# Side-chain substitutions in a nanobody designed against a Flavobacteriaceae endonuclease

The target is an endonuclease from Flavobacteriaceae, possibly a single domain of it.

Target sequence: MKTSYTYIISNKYRTTFYTGVTSNLSKRITEHQNGIGSEFTKKYNLKDLVYYEEFTDINQAIAREKQIKNWKKKWKLNLIKEKNPFLTTLQIM

Starting nanobody, numbered sequentially along the chain: QVQLVETGGGLVQPGGSLRLSCTASGFTFSSFNMTWYRQAPGKQRELVAVITSSGSTANYTDSVRGRFTISRDNTKNMVYLQMNSLKPEDTAVYYCNVLMGKSWGQGTQVTVSS

In silico complex, binder last:
Amino acid sequence: MKTSYTYIISNKYRTTFYTGVTSNLSKRITEHQNGIGSEFTKKYNLKDLVYYEEFTDINQAIAREKQIKNWKKKWKLNLIKEKNPFLTTLQIM
Amino acid sequence: QVQLVETGGGLVQPGGSLRLSCTASGFTFSSFNMTWYRQAPGKQRELVAVITSSGSTANYTDSVRGRFTISRDNTKNMVYLQMNSLKPEDTAVYYCNVLMGKSWGQGTQVTVSS
């Protein structure tokens, strides 16, 4: 059984958001925090996890990531705020 | 296994105060932001307050801002919610958790009734 994740990270000021997909959320977030990632996430210093969803099928996670990345910022914020209304950095247990 | 035990609820009149306590175990408490949620009958559980792992920063939903104060004691693995100027709309079962945590305690009932 393999868990896949669609996730959203942001900068300290919560002005810029990035949507990604991974099979290992803890490792991927650590990579972002160490400055390892896409040119976009490095350029805008996106290190803080603010949202994620779990899937048992990677194709569902990819489809969700494609859906969310096309949204305007306001719509992404509405999604995040349903479960994380203060945009607080999430910690993976 | 994560365990969360909420206490301090009760019946109070509007304008009254209560102090809720939560004892947490089964994880490294001082490494995690902690939250209070509440769930009124027939409603979805909603986040009320969050406090950072160090206790340095807190945030609140608008309906409780200025009336509720979240705090923590990392030496005792406890988180608190001081609830002042209580209103009937604050009536709910209150739960503590890590943010987006999946393990829940039984909660503590707060009832504000004239």

All structures and binding effects described here are computed rather than measured, and they may be mistaken.

## 1. Asn33Val + Met100Leu

This pair is predicted to destabilize the complex severely, leaving no reliable binding mode. In the starting nanobody, Asn33 of CDR1 hydrogen-bonds to the backbone of target Thr89, and its own backbone bonds to target Gln91. Met100 of CDR3 rests against target Tyr52 and Leu90. Valine cannot form a side-chain hydrogen bond and leucine is shorter than methionine, so either could be responsible.

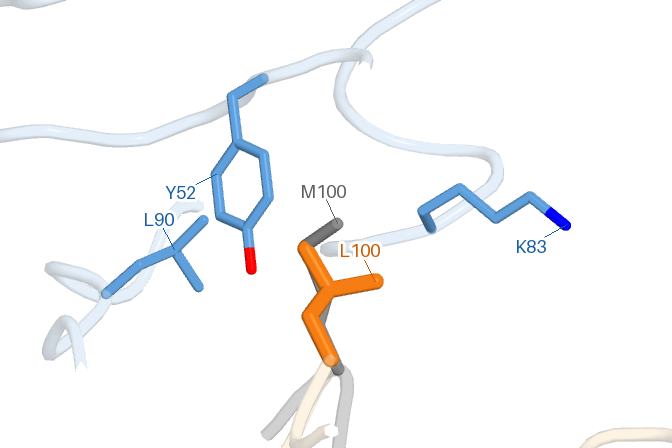
Met100Leu beside target Tyr52, Lys83 and Leu90, with the old side chain in gray, the new one in orange and the target's residues in blue. The close-ups each come from a single predicted structure, whose polar contacts are dashed; the text follows the consensus of the predictions, so the two can differ.

## 2. Phe27Ser + Asn33Asp + Leu99Ala

The variant ranks far lower than the starting design and cannot be placed with confidence. Serine removes the CDR1 ring that touches target Met93, while alanine shortens the CDR3 side chain covering target Thr88 and Leu90. Aspartate keeps the shape of Asn33 but lacks its donor amide, which may matter opposite the Thr89 backbone.

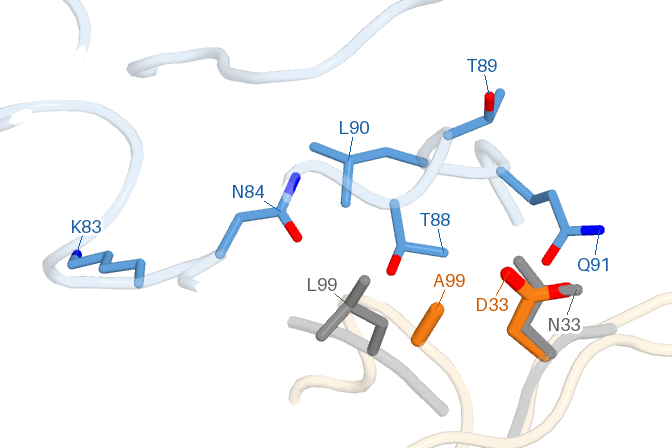
Asn33Asp and Leu99Ala, laid onto the earlier design's pose, with target Asn84, Thr88, Thr89, Leu90 and Gln91.

## 3. Phe27Leu + Phe32Ile

The predicted effect is strongly negative, and the binding mode becomes uncertain. Both CDR1 phenylalanines lie against target Met93, and Phe32 also meets target Gln91. The replacements are still hydrophobic, which suggests that the size or flat face of at least one ring matters. Aromatic rings are common partners for methionine sulfur.

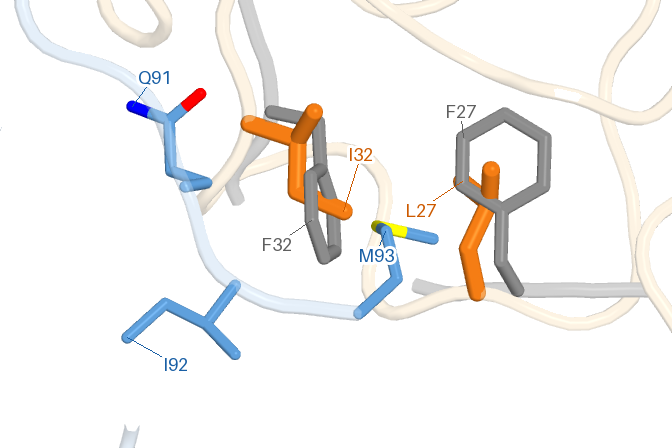
Phe32Ile and Phe27Leu near target Gln91, Ile92 and Met93.

## 4. Ser31Thr + Phe32Trp + Asn33Tyr

Together these are predicted to be highly deleterious, and no dependable complex emerges. Binder Ser31 bonds to target Gln91 through its backbone, which threonine could in principle also do. The larger rings at 32 and 33 may crowd the target stretch from Thr89 to Met93, and the asparagine amide is lost as well.

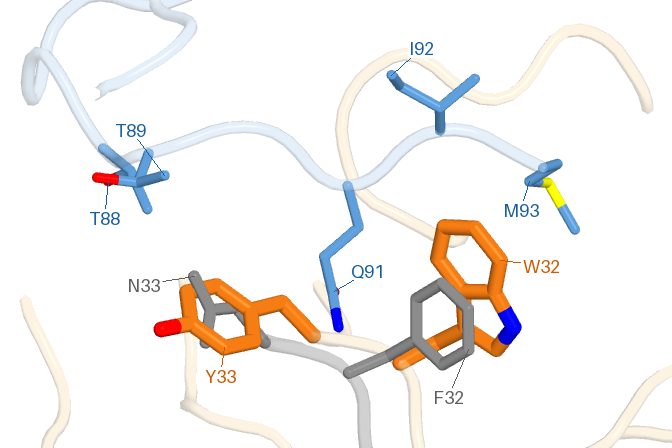
Phe32Trp and Asn33Tyr with target Thr88, Thr89, Gln91, Ile92 and Met93.

## 5. Asn59Met + Val98Ile

This variant is expected to be a stronger binder and becomes the best design so far. In CDR2, methionine replaces a polar amide against target Phe86, offering that ring a more hydrophobic partner. In CDR3, isoleucine keeps the contact with target Met93 and adds a carbon, while framework Val2 now reaches Met93 too. Better nonpolar packing is a plausible explanation, although the contribution of each substitution is unknown.

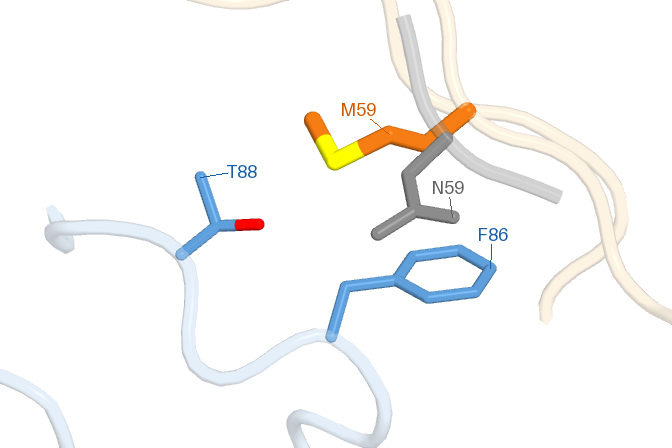
Asn59Met beside target Phe86 and Thr88.

## 6. Ser31Ala + Val50Tyr + Met59Leu

The combination ranks higher than the step 5 design, and all three substitutions are carried forward. Tyr50 in CDR2 extends from target Phe86 to Thr88, and Leu59 stays on Phe86. Ala31 retains the backbone bond to target Gln91, so the serine hydroxyl appears dispensable. Binder Asn33 gains a hydrogen bond to Gln91, while Phe32 loses a contact with target Ile92. Broader coverage around Phe86 may contribute to the gain.

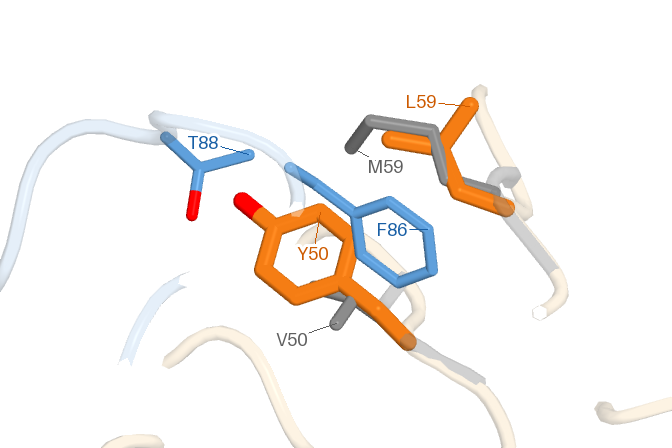
Val50Tyr and Met59Leu beside target Phe86 and Thr88.

## 7. Tyr50Gln + Leu59Val + Leu99His

Relative to the step 6 design, these changes are predicted to destabilize the complex greatly, with no trustworthy orientation remaining. Around target Phe86, a binder ring becomes a polar amide and a leucine shrinks to valine. Histidine also puts a polar ring where Leu99 meets target Leu90. Each change could leave a hydrophobic target side chain less well covered.

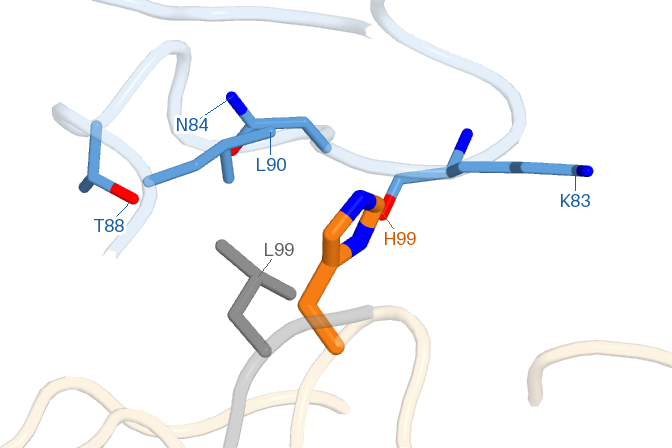
Leu99His with target Lys83, Asn84, Thr88 and Leu90.

## 8. Phe27Ile + Phe32Leu + Asn33His

A much weaker binder is expected, and its placement is unresolved. As in step 3, aliphatic side chains replace both rings next to target Met93. Histidine can form hydrogen bonds, but it is bulkier than Asn33 and may not reproduce that residue's geometry at target Gln91.

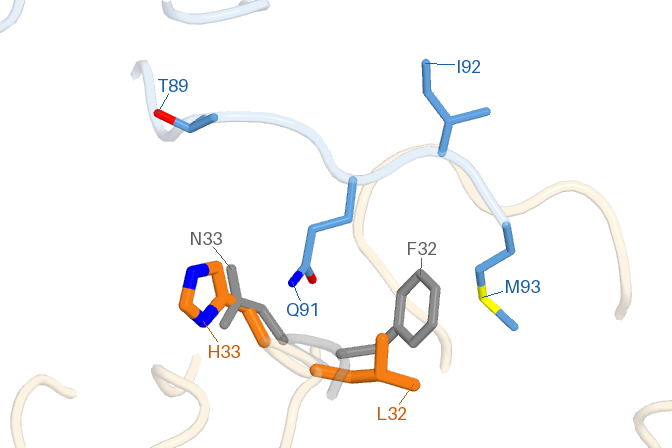
Asn33His and Phe32Leu with target Thr89, Gln91, Ile92 and Met93.

## 9. Ala31Phe + Lys102Phe

This pair ranks far lower than the best design so far, although a bound arrangement is still modelled. Binder Phe31 preserves the backbone bond to target Gln91. In CDR3, Phe102 gives up the lysine's salt bridge with target Glu54 and leans on target Met93 instead. The new packing probably does not compensate for the lost charge pair, though the bulk at 31 may also carry a cost.

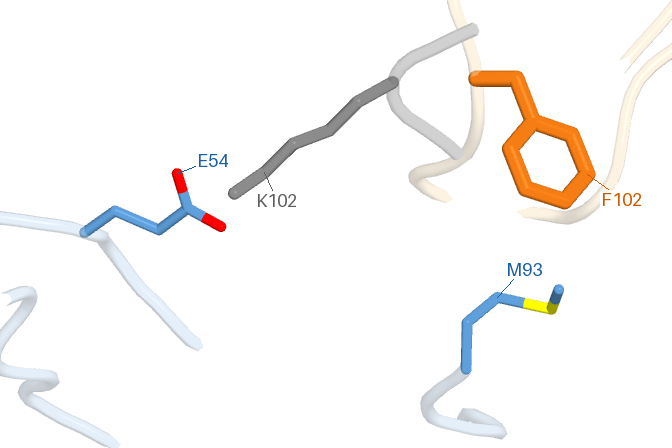
Lys102Phe with target Glu54 and Met93.

## 10. Asn33Tyr + Leu59Asn + Lys102Arg

The predicted effect is sharply negative, with no credible docking arrangement. Tyrosine removes the Asn33 amide near target Gln91, and asparagine returns a polar group to target Phe86. Arginine retains a positive charge that could pair with target Glu54. Since the starting design accommodates Asn59, the loss of the binding mode more likely involves position 33 or 102.

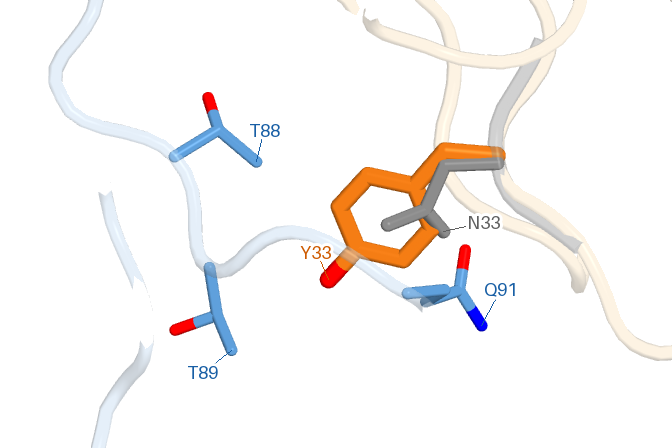
Asn33Tyr with target Thr88, Thr89 and Gln91.

## 11. Tyr50Val + Lys102Asn

These substitutions are predicted to be deleterious, so the step 6 design is retained. Val50 still touches target Phe86 but no longer Thr88, and the short, neutral Asn102 finds no stable partner in place of target Glu54. Binder Val2 also leaves target Met93. Binder Phe32, Asn33 and Leu99 recover contacts with target Ile92, the Thr89 backbone and Thr88, respectively, but these apparently do not offset the losses.

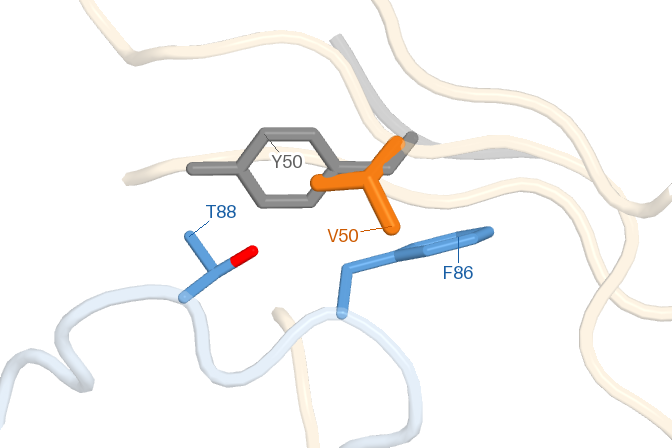
Tyr50Val beside target Phe86 and Thr88.

## 12. Phe32His + Ile98Val + Lys102Asn

The variant ranks far lower and has no well-defined position on the target. Histidine makes the ring against target Gln91 and Met93 smaller and more polar, valine trims another Met93 partner, and asparagine removes the charge facing target Glu54. Val98 and Asn102 each occur in earlier modelled complexes, which casts suspicion on His32 or on the combined losses.

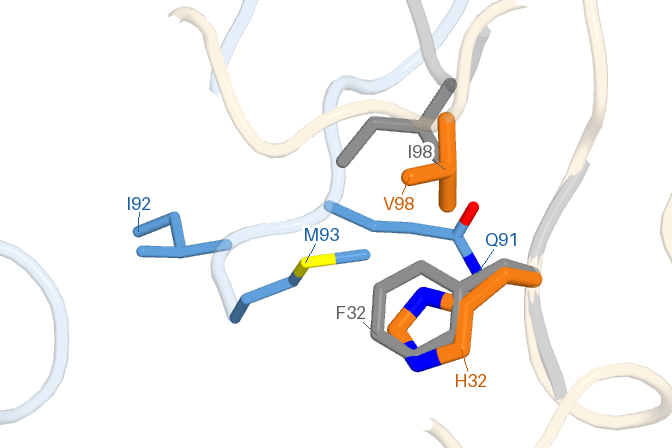
Phe32His and Ile98Val, laid onto the earlier design's pose, with target Gln91, Ile92 and Met93.

## 13. Tyr50Val + Leu59Phe + Leu99Ile

This set is predicted to stabilize the complex and replaces the step 6 design as the best so far. Phe59 spans target Phe86 and Thr88, apparently taking over the role of Tyr50, while Val50 remains on Phe86. Ile99 adds target Asn84 to its contact with Leu90, and binder Met100 gains target Tyr51.

In CDR1, Phe32 regains target Ile92 and Asn33 bonds to the Thr89 backbone again. The Ala31 bond to target Gln91 and the additional Asn33 bond to it are lost. Because Tyr50Val also appears in step 11, its value seems to depend on context: here a ring at 59 and the Lys102 charge accompany it.

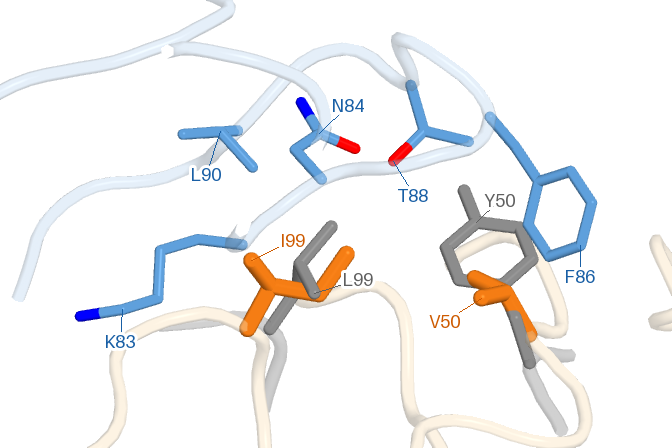
Leu99Ile and Tyr50Val with target Lys83, Asn84, Phe86, Thr88 and Leu90.

## 14. Ile98Leu + Ile99Gln + Met100Asn

Compared with the step 13 design, this variant is expected to be a weaker binder. Gln99 forms hydrogen bonds to target Asn84 and Thr88 while staying against Leu90. Asn100, however, only grazes the pocket of target Tyr51, Tyr52, Lys83 and Leu90 that methionine occupies. Leu98 keeps target Met93, but binder Val2 loses it. The new hydrogen bonds seem insufficient to replace the lost nonpolar packing.

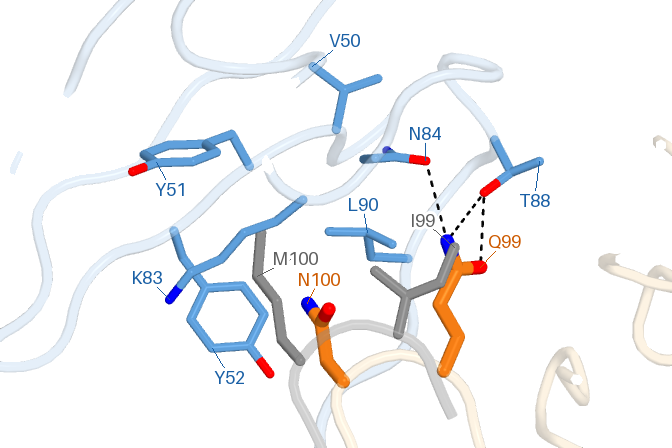
Ile99Gln and Met100Asn with target Tyr51, Tyr52, Lys83, Asn84, Thr88 and Leu90.

## 15. Phe32His + Phe59Asn + Ile98Val

The predicted effect is strongly negative, and the complex cannot be modelled reliably. Asn59 and Val98 restore starting residues, reducing the nonpolar surface offered to target Phe86 and Met93. His32 replaces the ring lying along target Gln91, Ile92 and Met93. As the only one of these residues absent from the starting design, it again looks a likely liability.

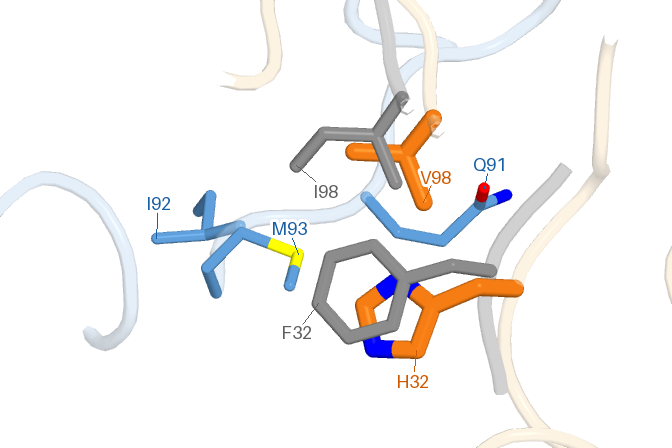
Phe32His and Ile98Val near target Gln91, Ile92 and Met93.

## 16. Phe32Asp + Asn33Trp

This pair is predicted to be severely deleterious, yielding no convincing bound structure. Aspartate brings a charge to the largely nonpolar surface at target Ile92 and Met93, where shedding water would be costly. Tryptophan puts a large ring where the compact Asn33 bonds to the target Thr89 backbone.

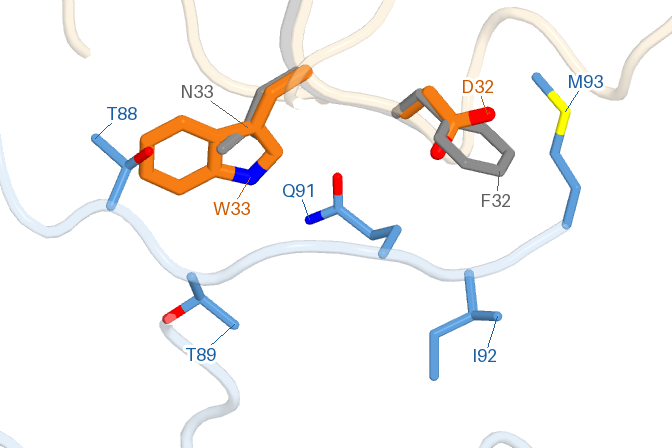
Asn33Trp and Phe32Asp, laid onto the earlier design's pose, with target Thr88, Thr89, Gln91, Ile92 and Met93.

## 17. Phe27Asn + Asn33Ile + Met100Ile

The variant ranks far lower than the best design so far, and its orientation is uncertain. Asn27 withdraws a ring from target Met93, and Ile33 has no side-chain donor for the target Thr89 backbone. Isoleucine at 100 is hydrophobic but branched, and may not reach between target Tyr52 and Leu90 as the flexible methionine does.

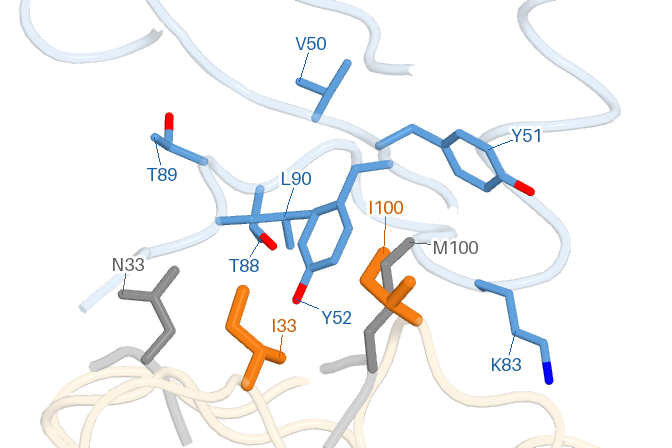
Met100Ile and Asn33Ile with target Tyr51, Tyr52, Lys83, Thr89 and Leu90.

## 18. Asn33Ser + Ile99Phe + Lys102Arg

These changes are predicted to destabilize the complex markedly, again without a reliable binding mode. Serine is polar but may be too short to reach the target Thr89 backbone. Phenylalanine may overfill the space beside target Asn84 and Leu90, and arginine presents its charge to target Glu54 with a different geometry. Their separate effects cannot be resolved.

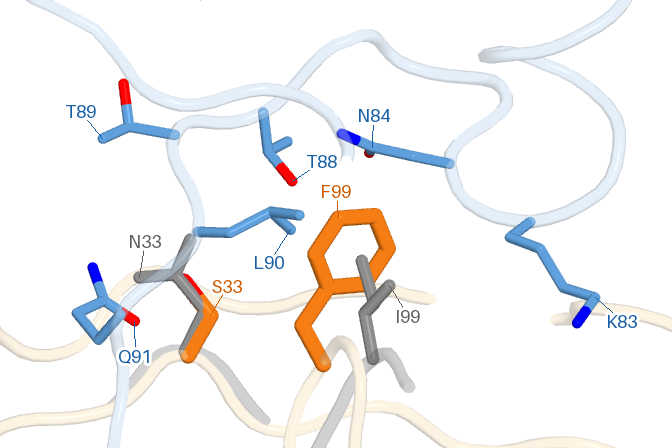
Ile99Phe and Asn33Ser, laid onto the earlier design's pose, with target Asn84, Thr88, Thr89, Leu90 and Gln91.

## The final design and what the target favors

The best design overall is that of step 13, which carries Ser31Ala + Asn59Phe + Val98Ile + Leu99Ile. It ranks far higher than the starting nanobody, and its interface is predicted with confidence.

Final sequence: QVQLVETGGGLVQPGGSLRLSCTASGFTFSAFNMTWYRQAPGKQRELVAVITSSGSTAFYTDSVRGRFTISRDNTKNMVYLQMNSLKPEDTAVYYCNIIMGKSWGQGTQVTVSS

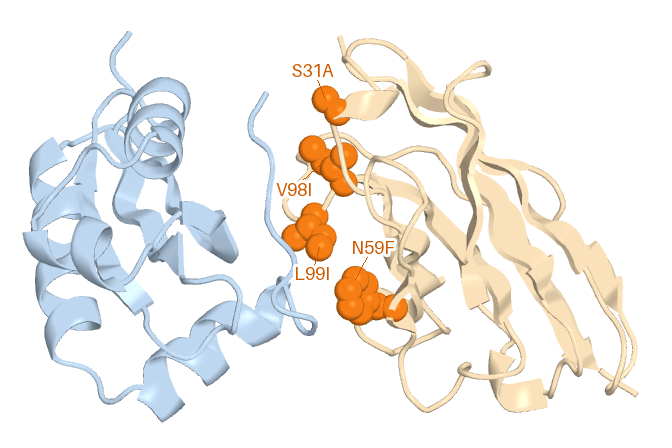
The whole final complex, with the target in pale blue, the binder in pale orange and the side chains that differ from the start as orange spheres.

The predictions favor hydrophobic coverage of the target's C-terminal loop, supported by a few polar contacts. No substitution is tested alone, so each preference is an inference. Target Phe86 is best served by binder Leu47 and Val50 together with a large nonpolar residue at 59, preferably phenylalanine. Target Met93 favors the rings of Phe27 and Phe32, joined by Val2 and Ile98. Target Leu90 and its neighbors suit a medium-sized aliphatic residue at 99 and a long, flexible methionine at 100.

Among the polar contacts, the predictions favor Asn33 against the target Thr89 backbone and Gln91, and Lys102 opposite target Glu54. Alanine suffices at binder position 31. Every variant that replaces Phe27, Phe32 or Asn33 loses a reliable binding mode, and every variant that replaces Met100 or Lys102 ranks lower. The predictions therefore argue against altering those residues, and against trading nonpolar packing around target Phe86, Leu90 and Met93 for small or polar side chains.